Researcher: This site on an HxlR family transcriptional regulator from Bacteroidota mixes aromatic rings with charged side chains, so a binder must cover greasy surface without stranding charges away from water.

The target is: MKQEAAYVCTVKDQEDLKYLQDTLYVISGKWRPQVMVAIYNGNHRYREIAKSIPGITFRMLSKELKEMEMNKLILREQDPDFPKTVTYNLTEYCASLYPLIQTMVKWAKSHREALK

The starting antibody Fv is: VH: QVQLVESGGGVVRPGRSLRLSCAASGFTFKDHSMNWVRQAPGKGLEWVAYIIANVNVTYYRDSVKGRFTISRDDSKNTLYLQMNSLRTEDTAVYYCARPPKVFYYGGKKIVDSAVWGLGTTVTVSS VL: DIVMTQSPLSLSVTPGEPASISCRSSQSLLLLGRRSNLDWYLQKPGHSPQLLIYLASNRDSGVPDRFSGSGSGTEYTLKISRVEAEDVGVYYCMQTLLPPFTFGQGTKLEIK

In silico complex, binder last:
């Protein structure tokens, strides 16, 4: 079982490393998880999101939202019929990351136990 | 009126191909992820394929992976299912389905209901 | 794959009486401890499926309030407080957490 696991690294594994790096690029960021969770929890306006994340500045939040929009993780929408015209929603594409994030959290819990 | 209309079903021999189409109207098609769901005669519902809005990422049930391709043309408001290497177990009514969607716009929660077409029948027999 | 198991598979109900259908998943359908990714559908005889309940407990527009959904995690229930003749058909639960999306086997509801 251990020997077979050690044989997972092949020429195809080199190609998979590029895809892993792409994944890490998309999900990494000091504030990115907190912004994702803030929107998931019902904060859809800029100032609502900022208020829900202690320590984030407006400059940091604007950068994160722009990067998330470029990676198709959020949709920025402007409604002319309302006083605040900009709303942020997580995309259905962003929702496809949730199983990965849940797995990462599960692994992290086990990892912390292993380091005690 | 929100509507989905499937077409392209028929009777074919095993190993042949069919292309299903689903014409969408009454909503902003490009903003909605879409499913194909099938139902064999006298059987339950079985999910087949899913395509995510705007990014066109696709998922398939294992039994059709490599044989079926879901695609969309947002300029024509049309969803497709290309079915290759058809087998007798693929015999079913195929439904085009828009899943329910919850989103926020202008500070309000908006719910778009699920919509299903009437289905198109695919029969694979020798 | 997440396996969805419905119980009972068949139900015969006197008009005006309550009905209850359960749906169990092989793993939790909760996302981040909050959203239950479970929908309920009714397929009336000769018709395509129609949404009744989304996200475990939310009635779709136009669905009578005699239909209610409840549950969390791995256990979900659809209740009909007073069954009517128009409620005849097959009821399906569907998990929407992870592709491949999966349905329960269906519960056929008939009138006595």
């Amino acid at each position: 079982m251990k020997q077979e696991a050690a044989y997972v690294c092949t020429v195809k594994d080199q190609e998979d490393l590029k895809y892993l790096q792409d994944t890490l690029y998309v999900i990494s960021g000091k504030w990115r998880p907190q912004v994702m969770v803030a929107i998931y929890n019902g904060n859809h306006r800029y100032r609502e999101i900022a208020k829900s994340i202690p320590g984030i500045t407006f400059r940091m939040l604007s950068k994160e939202l722009k990067e998330m929009e470029m990676n198709k993780l959020i949709l920025r929408e402007q409604d002319p019929d309302f006083p605040k015209t900009v709303t942020y929603n997580l995309t259905e594409y962003c929702a496809s990351l949730y199983p990965l994030i849940q797995t990462m959290v599960k692994w992290a819990k086990s990892h912390r136990e292993a380091l005690k | 009126q929100v509507q989905l209309v499937e077409s392209g079903g028929g009777v074919v021999r095993p190993g042949r191909s069919l292309r299903l189409s689903c014409a969408a109207s009454g909503f902003t098609f490009k903003d909605h992820s879409m499913n194909w769901v099938r139902q064999a005669p006298g059987k339950g519902l079985e999910w087949v394929a899913y395509i995510i809005a705007n990014v066109n990422v696709t998922y398939y049930r294992d039994s059709v992976k490599g044989r079926f391709t879901i695609s969309r043309d947002d300029s024509k408001n049309t969803l497709y299912l290309q079915m290759n290497s058809l087998r007798t177990e693929d015999t079913a009514v195929y439904y085009c389905a828009r899943p329910p969607k919850v989103f926020y716009y202008g500070g309000k929660k908006i719910v778009d209901s699920a919509v299903w077409g009437l289905g198109t029948t695919v029969t694979v027999s020798s | 794959d997440i396996v969805m198991t419905q119980s009972p598979l068949s139900l015969s109900v006197t008009p005006g009486e309550p009905a209850s259908i359960s749906c169990r998943s092989s793993q939790s359908l909760l996302l981040l401890g909050r959203r239950s990714n479970l929908d309920w559908y009714l397929q009336k005889p000769g018709h395509s499926p129609q949404l009744l309940i989304y996200l475990a407990s939310n009635r779709d527009s136009g669905v009578p309030d005699r239909f209610s959904g409840s549950g969390s995690g791995t256990e979900y229930t659809l209740k009909i407080s007073r069954v009517e003749a128009e409620d005849v058909g097959v009821y399906y639960c569907m998990q929407t957490l992870l592709p491949p999306f999966t349905f329960g086997q269906g519960t056929k509801l008939e009138i006595k």

Modeller: All structures and binding effects here are computed estimates, untested by experiment. HC and LC mark the binder's heavy and light chains, each numbered sequentially. The reference is the best design so far.

Researcher: Is binding lower or higher with tryptophan in place of HC Lys108 and tyrosine in place of LC Leu98?

Modeller: Lower, by prediction. In the reference, LC Leu98 in CDR-L3 rests on target Pro99, while HC Lys108 in CDR-H3 has no steady partner. The variant cannot be placed reliably, so neither ring can be singled out.

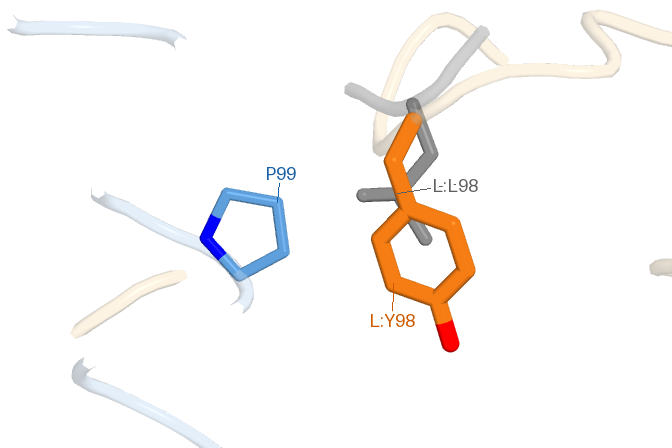
Tyrosine in place of LC Leu98 near target Pro99, with the old side chain gray, the new orange and the target blue. The close-ups each come from a single predicted structure, whose polar contacts are dashed; the text counts only contacts that most of the models share.

Researcher: Describe binding with histidine in place of HC Ser33 and phenylalanine in place of HC Lys108.

Modeller: It is predicted to be far weaker, with no dependable pose. HC Ser33 in CDR-H1 hydrogen-bonds to target Glu92, and a ring may not fit there, though the phenylalanine could also contribute.

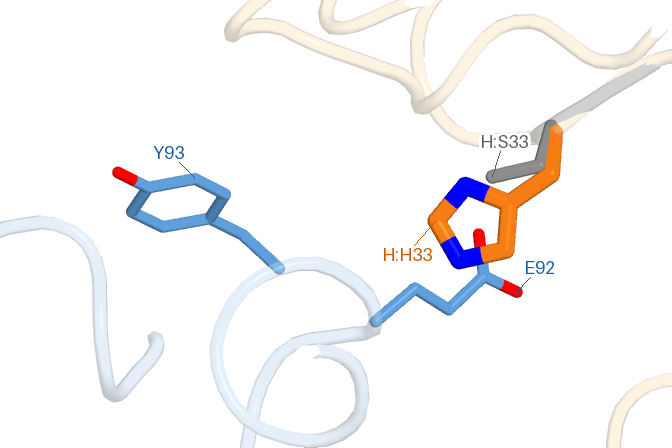
Histidine in place of HC Ser33, overlaid on the reference pose, near target Glu92 and Tyr93.

Researcher: Would a variant with alanine in place of HC Tyr105 and isoleucine in place of LC Leu31 bind less well?

Modeller: No, about as well, as modelled. In CDR-H3, alanine gives up packing on target Glu77 and Asp79, only grazing Glu77 and Thr87. In CDR-L1, isoleucine keeps the backbone hydrogen bond to target Tyr40 and packing on Tyr98, but stops packing on Tyr40. The HC Tyr105 ring seems dispensable. Neither edit is kept.

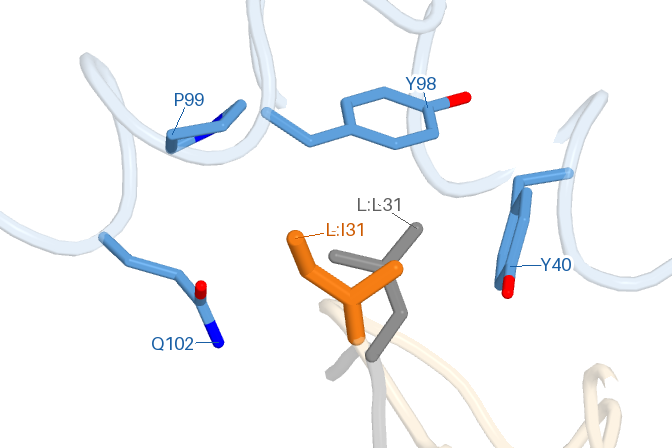
Isoleucine in place of LC Leu31, near target Tyr40 and Tyr98.

Researcher: How does tyrosine in place of HC Val55, with lysine in place of HC Tyr105, stack up?

Modeller: Behind the reference in predicted binding, and its placement is uncertain. HC Val55 in CDR-H2 lies against target Lys72 and Tyr93. Tyrosine might crowd them, but its effect is inseparable from the lysine's.

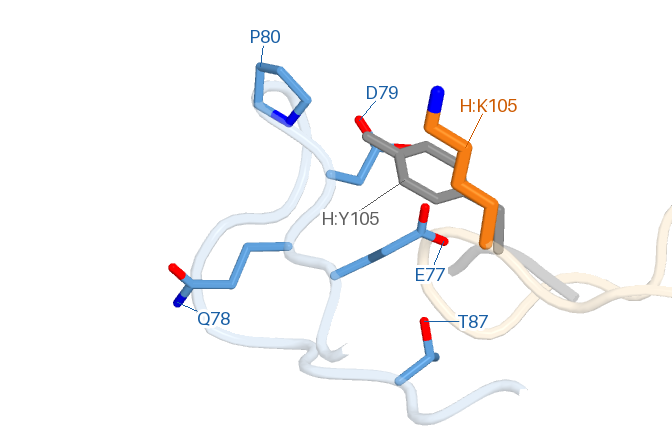
Lysine in place of HC Tyr105, near target Glu77 and Asp79.

Researcher: Is binding lower or higher with glutamate in place of LC Leu32 and valine in place of LC Leu98?

Modeller: Far lower, by prediction. These leucines cover target Tyr40 and Pro99 respectively. Burying a carboxylate or shortening a side chain could each be costly, but no reliable structure shows which matters.

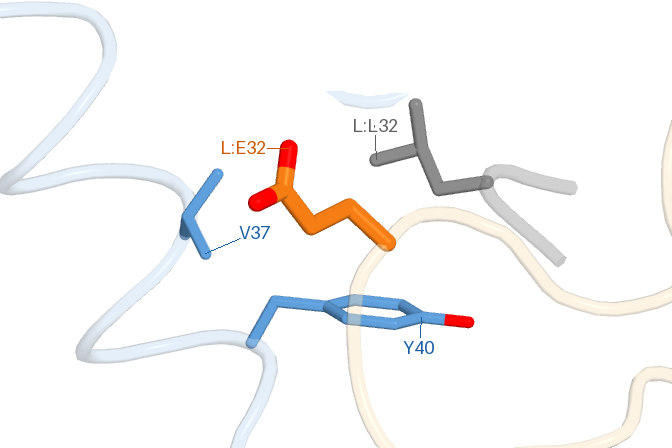
Glutamate in place of LC Leu32, near target Val37 and Tyr40.

Researcher: Describe the variant with leucine in place of HC Tyr104 and lysine in place of LC Leu31.

Modeller: It is expected to bind far more weakly, and its pose is unresolved. HC Tyr104 in CDR-H3 lies against target His44 and makes a backbone hydrogen bond to Asn89. Losing that ring may hurt, as may putting a charge against target Tyr40 and Tyr98.

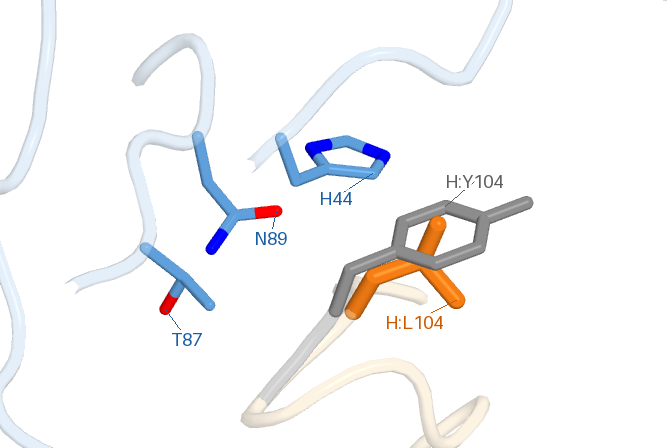
Leucine in place of HC Tyr104, near target His44 and Asn89.

Researcher: Would phenylalanine in place of both HC Tyr104 and HC Tyr105 weaken binding?

Modeller: No, computed binding is about the same. HC Phe104 keeps the contacts with target His44 and Asn89, adding a backbone hydrogen bond to Thr87. HC Phe105 lies along target Glu77, Gln78 and Asp79. Neither hydroxyl appears necessary, and the reference stays.

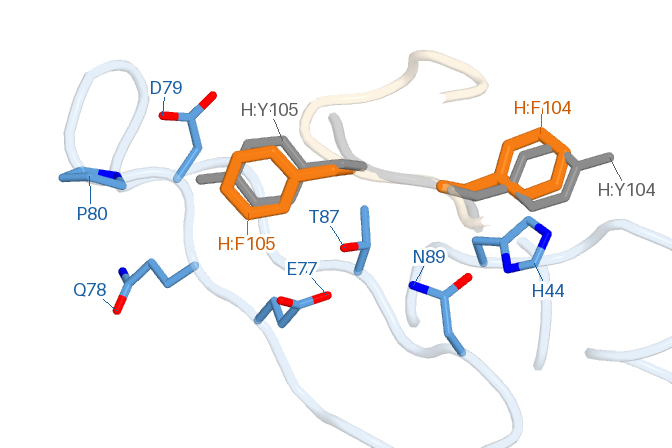
Phenylalanine in place of HC Tyr104 and HC Tyr105, near target His44, Glu77 and Asp79.

Researcher: How does isoleucine in place of HC Phe103, with arginine in place of HC Lys108, compare?

Modeller: Roughly level in predicted binding, so neither is kept. Isoleucine, like phenylalanine, only brushes the target. Arginine forms salt bridges with target Asp79 and Asp81, while HC Tyr105 trades target Glu77 for Pro80. Those bridges may only just repay the cost of shedding water.

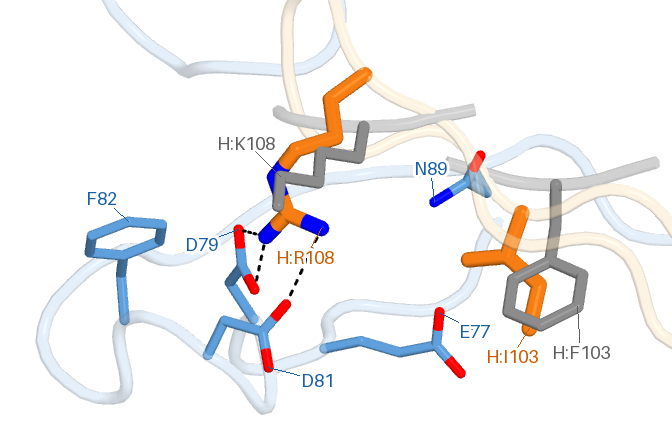
Arginine in place of HC Lys108 and isoleucine in place of HC Phe103, near target Glu77, Asp79 and Asp81.

Researcher: Is binding lower or higher with lysine in place of HC Ser33 and histidine in place of HC Tyr104?

Modeller: Lower, as modelled, without a trustworthy pose. Lysine could in principle pair with target Glu92 but may be too long, and histidine offers target His44 a smaller, more polar ring. Either could be responsible.

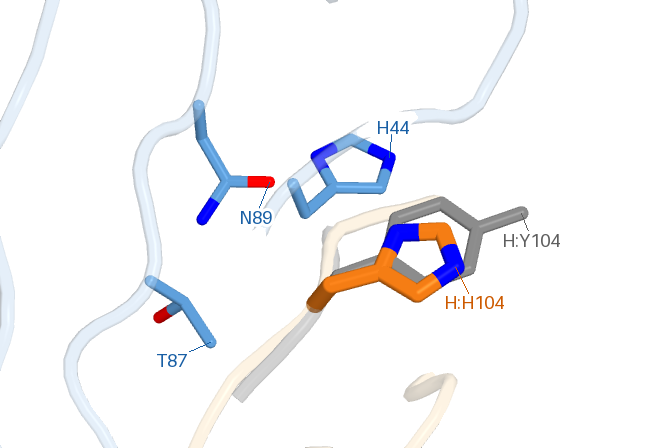
Histidine in place of HC Tyr104, near target His44 and Asn89.

Researcher: Describe binding with only aspartate in place of HC Tyr104.

Modeller: It is predicted to be far weaker, which isolates this position's importance. The geometry is uncertain, but a short carboxylate probably cannot replace a broad ring against target His44, and nearby target acids may repel it.

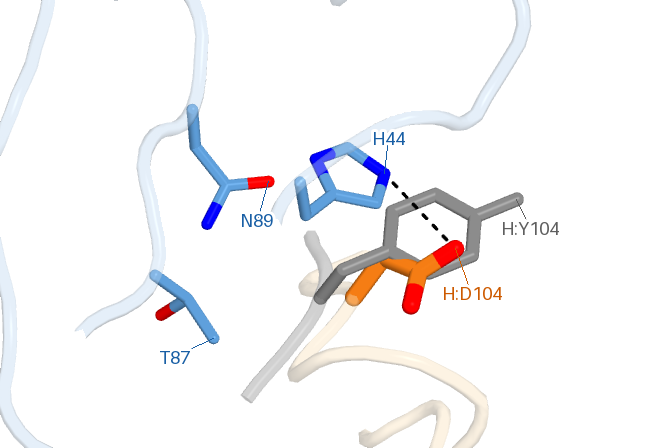
Aspartate in place of HC Tyr104, near target His44 and Asn89.

Researcher: Would a variant with threonine in place of HC Tyr50 and leucine in place of HC Asn54 bind less well?

Modeller: Yes, far less well, by prediction. The original CDR-H2 residues only graze target Glu92 and Lys72 respectively, and the variant has no settled placement. The contacts don't explain this loss.

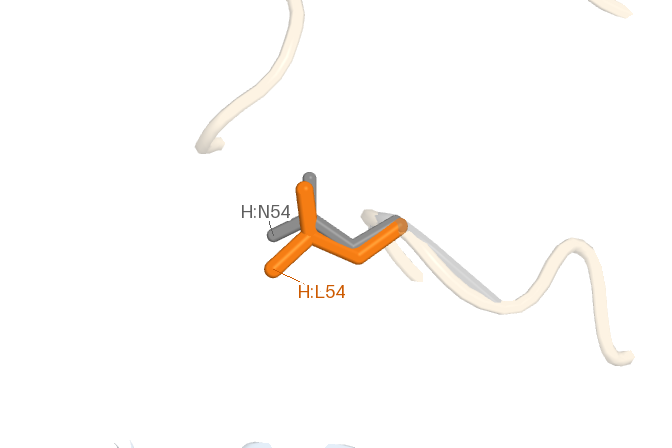
Leucine in place of HC Asn54, overlaid on the reference pose, with no target residue close enough to draw.

Researcher: How does alanine in place of HC Ser33, with leucine in place of HC Tyr59, stack up?

Modeller: Far behind in computed binding, with an uncertain pose. Alanine lacks the hydroxyl that bonds to target Glu92, whereas HC Tyr59 in CDR-H2 only skims target Ser96. Every variant replacing this serine fares worse, though each carries another edit.

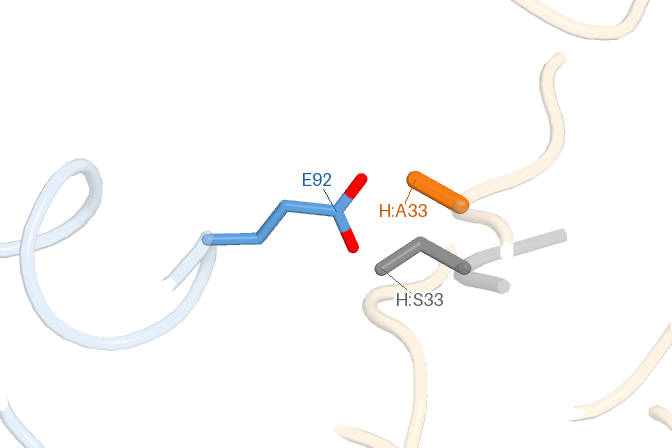
Alanine in place of HC Ser33, near target Glu92.

Researcher: Is binding lower or higher with leucine in place of HC Tyr105 and histidine in place of LC Arg35?

Modeller: Higher, by prediction, and this becomes the reference. Leucine preserves packing on target Glu77 and Asp79. In CDR-L1, where arginine hardly reaches target Tyr40, histidine packs against it and hydrogen-bonds to it. LC Arg34 also gains a hydrogen bond to the backbone of target Asn41. That suggests a snugger light-chain fit, though neither edit is isolated.

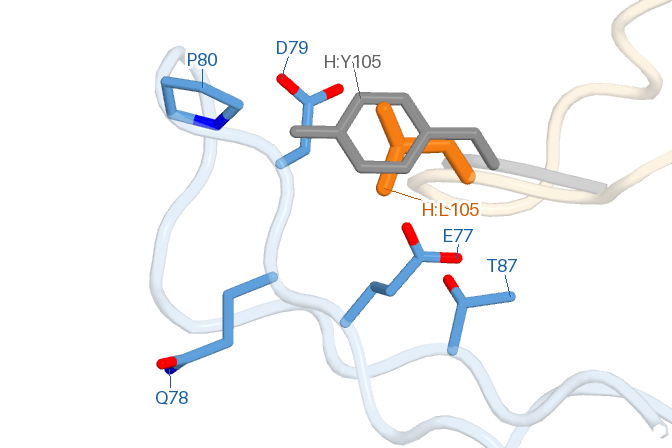
Leucine in place of HC Tyr105, near target Glu77 and Asp79.

Researcher: Describe the variant with arginine in place of HC Phe103.

Modeller: It is expected to bind more tightly than the reference, and the edit is carried forward. Phenylalanine merely brushes target Glu77 and Asn89, whereas arginine forms a salt bridge with Glu77. The gain belongs to this edit, probably because a long, positive side chain reaches an acid that a hydrophobic one cannot pair with.

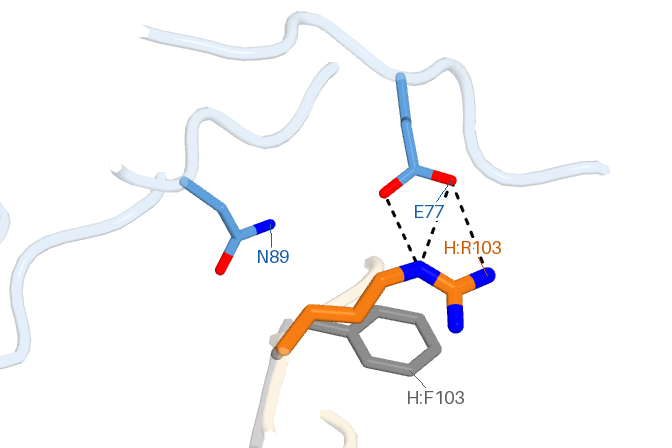
Arginine in place of HC Phe103, near target Glu77 and Asn89.

Researcher: Would arginine in place of HC Leu105, with glycine in place of LC Arg34, weaken binding?

Modeller: Yes, as modelled, so the reference stays. The new arginine packs against target Glu77 but loses Asp79 and forms no salt bridge. Glycine gives up packing on target Tyr40 and Asn41, and LC His35 loses a hydrogen bond to Tyr40. Nearby acids apparently don't guarantee arginine an ionic partner, though either edit could cause the drop.

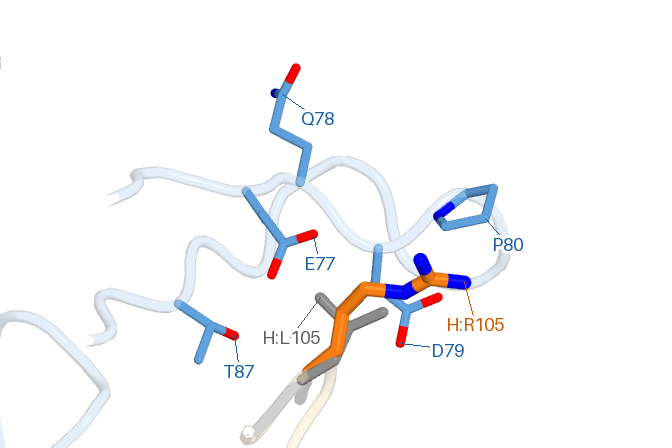
Arginine in place of HC Leu105, near target Glu77 and Asp79.

Researcher: How does tyrosine in place of LC Asn37, with glutamine in place of LC Leu98, stack up?

Modeller: Ahead in predicted binding, and both are kept. In CDR-L1, asparagine has no steady contact and tyrosine just reaches target Tyr40. Glutamine rests on target Pro99 as leucine does. LC Arg34 gains a hydrogen bond to the backbone of target Tyr40, while LC His35 loses one to that residue. These shifts don't clearly explain the gain.

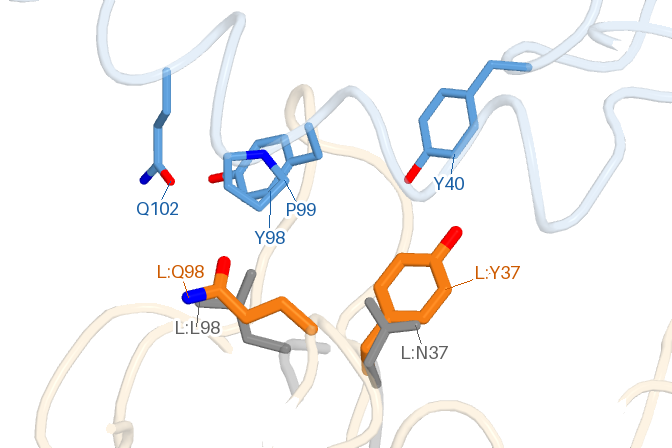
Glutamine in place of LC Leu98 and tyrosine in place of LC Asn37, near target Tyr40 and Pro99.

Researcher: Which design is best overall?

Modeller: That last variant. It is predicted to bind far better than the start, with moderate confidence in its interface.

Its sequence is: VH: QVQLVESGGGVVRPGRSLRLSCAASGFTFKDHSMNWVRQAPGKGLEWVAYIIANVNVTYYRDSVKGRFTISRDDSKNTLYLQMNSLRTEDTAVYYCARPPKVRYLGGKKIVDSAVWGLGTTVTVSS VL: DIVMTQSPLSLSVTPGEPASISCRSSQSLLLLGRHSYLDWYLQKPGHSPQLLIYLASNRDSGVPDRFSGSGSGTEYTLKISRVEAEDVGVYYCMQTLQPPFTFGQGTKLEIK

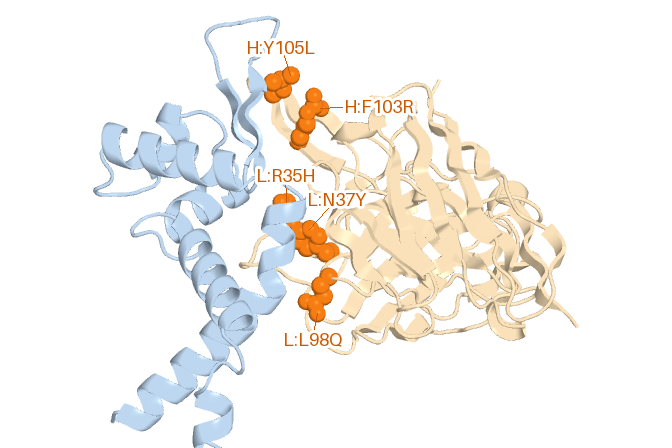
The final complex, with the target pale blue, the binder pale orange and side chains that differ from the start as orange spheres.

Researcher: What does this target want from a binder?

Modeller: In CDR-H3, the predictions favor tyrosine or phenylalanine at HC position 104 against target His44, and HC Arg103 paired with target Glu77. HC position 105 accepts uncharged side chains of several sizes, and HC Lys108 pairs with target Asp81 in the best design.

Around target Tyr40, they favor hydrophobic LC Leu31 and LC Leu32, with packing and hydrogen bonds from LC Arg34 and LC His35. LC Gln98, on target Pro99, is favored together with LC Tyr37. Aliphatic HC Ile52, Val55 and Val57 cover target Tyr93.

The clearest thing to avoid is aspartate at HC position 104. Paired edits argue more tentatively against charges at LC positions 31 and 32, positive charge at HC position 105, and large rings at HC position 55 or LC position 98. With the same caution, the predictions favor keeping the small HC Ser33, along with HC Tyr50, Asn54 and Tyr59, light as the contacts of those three are.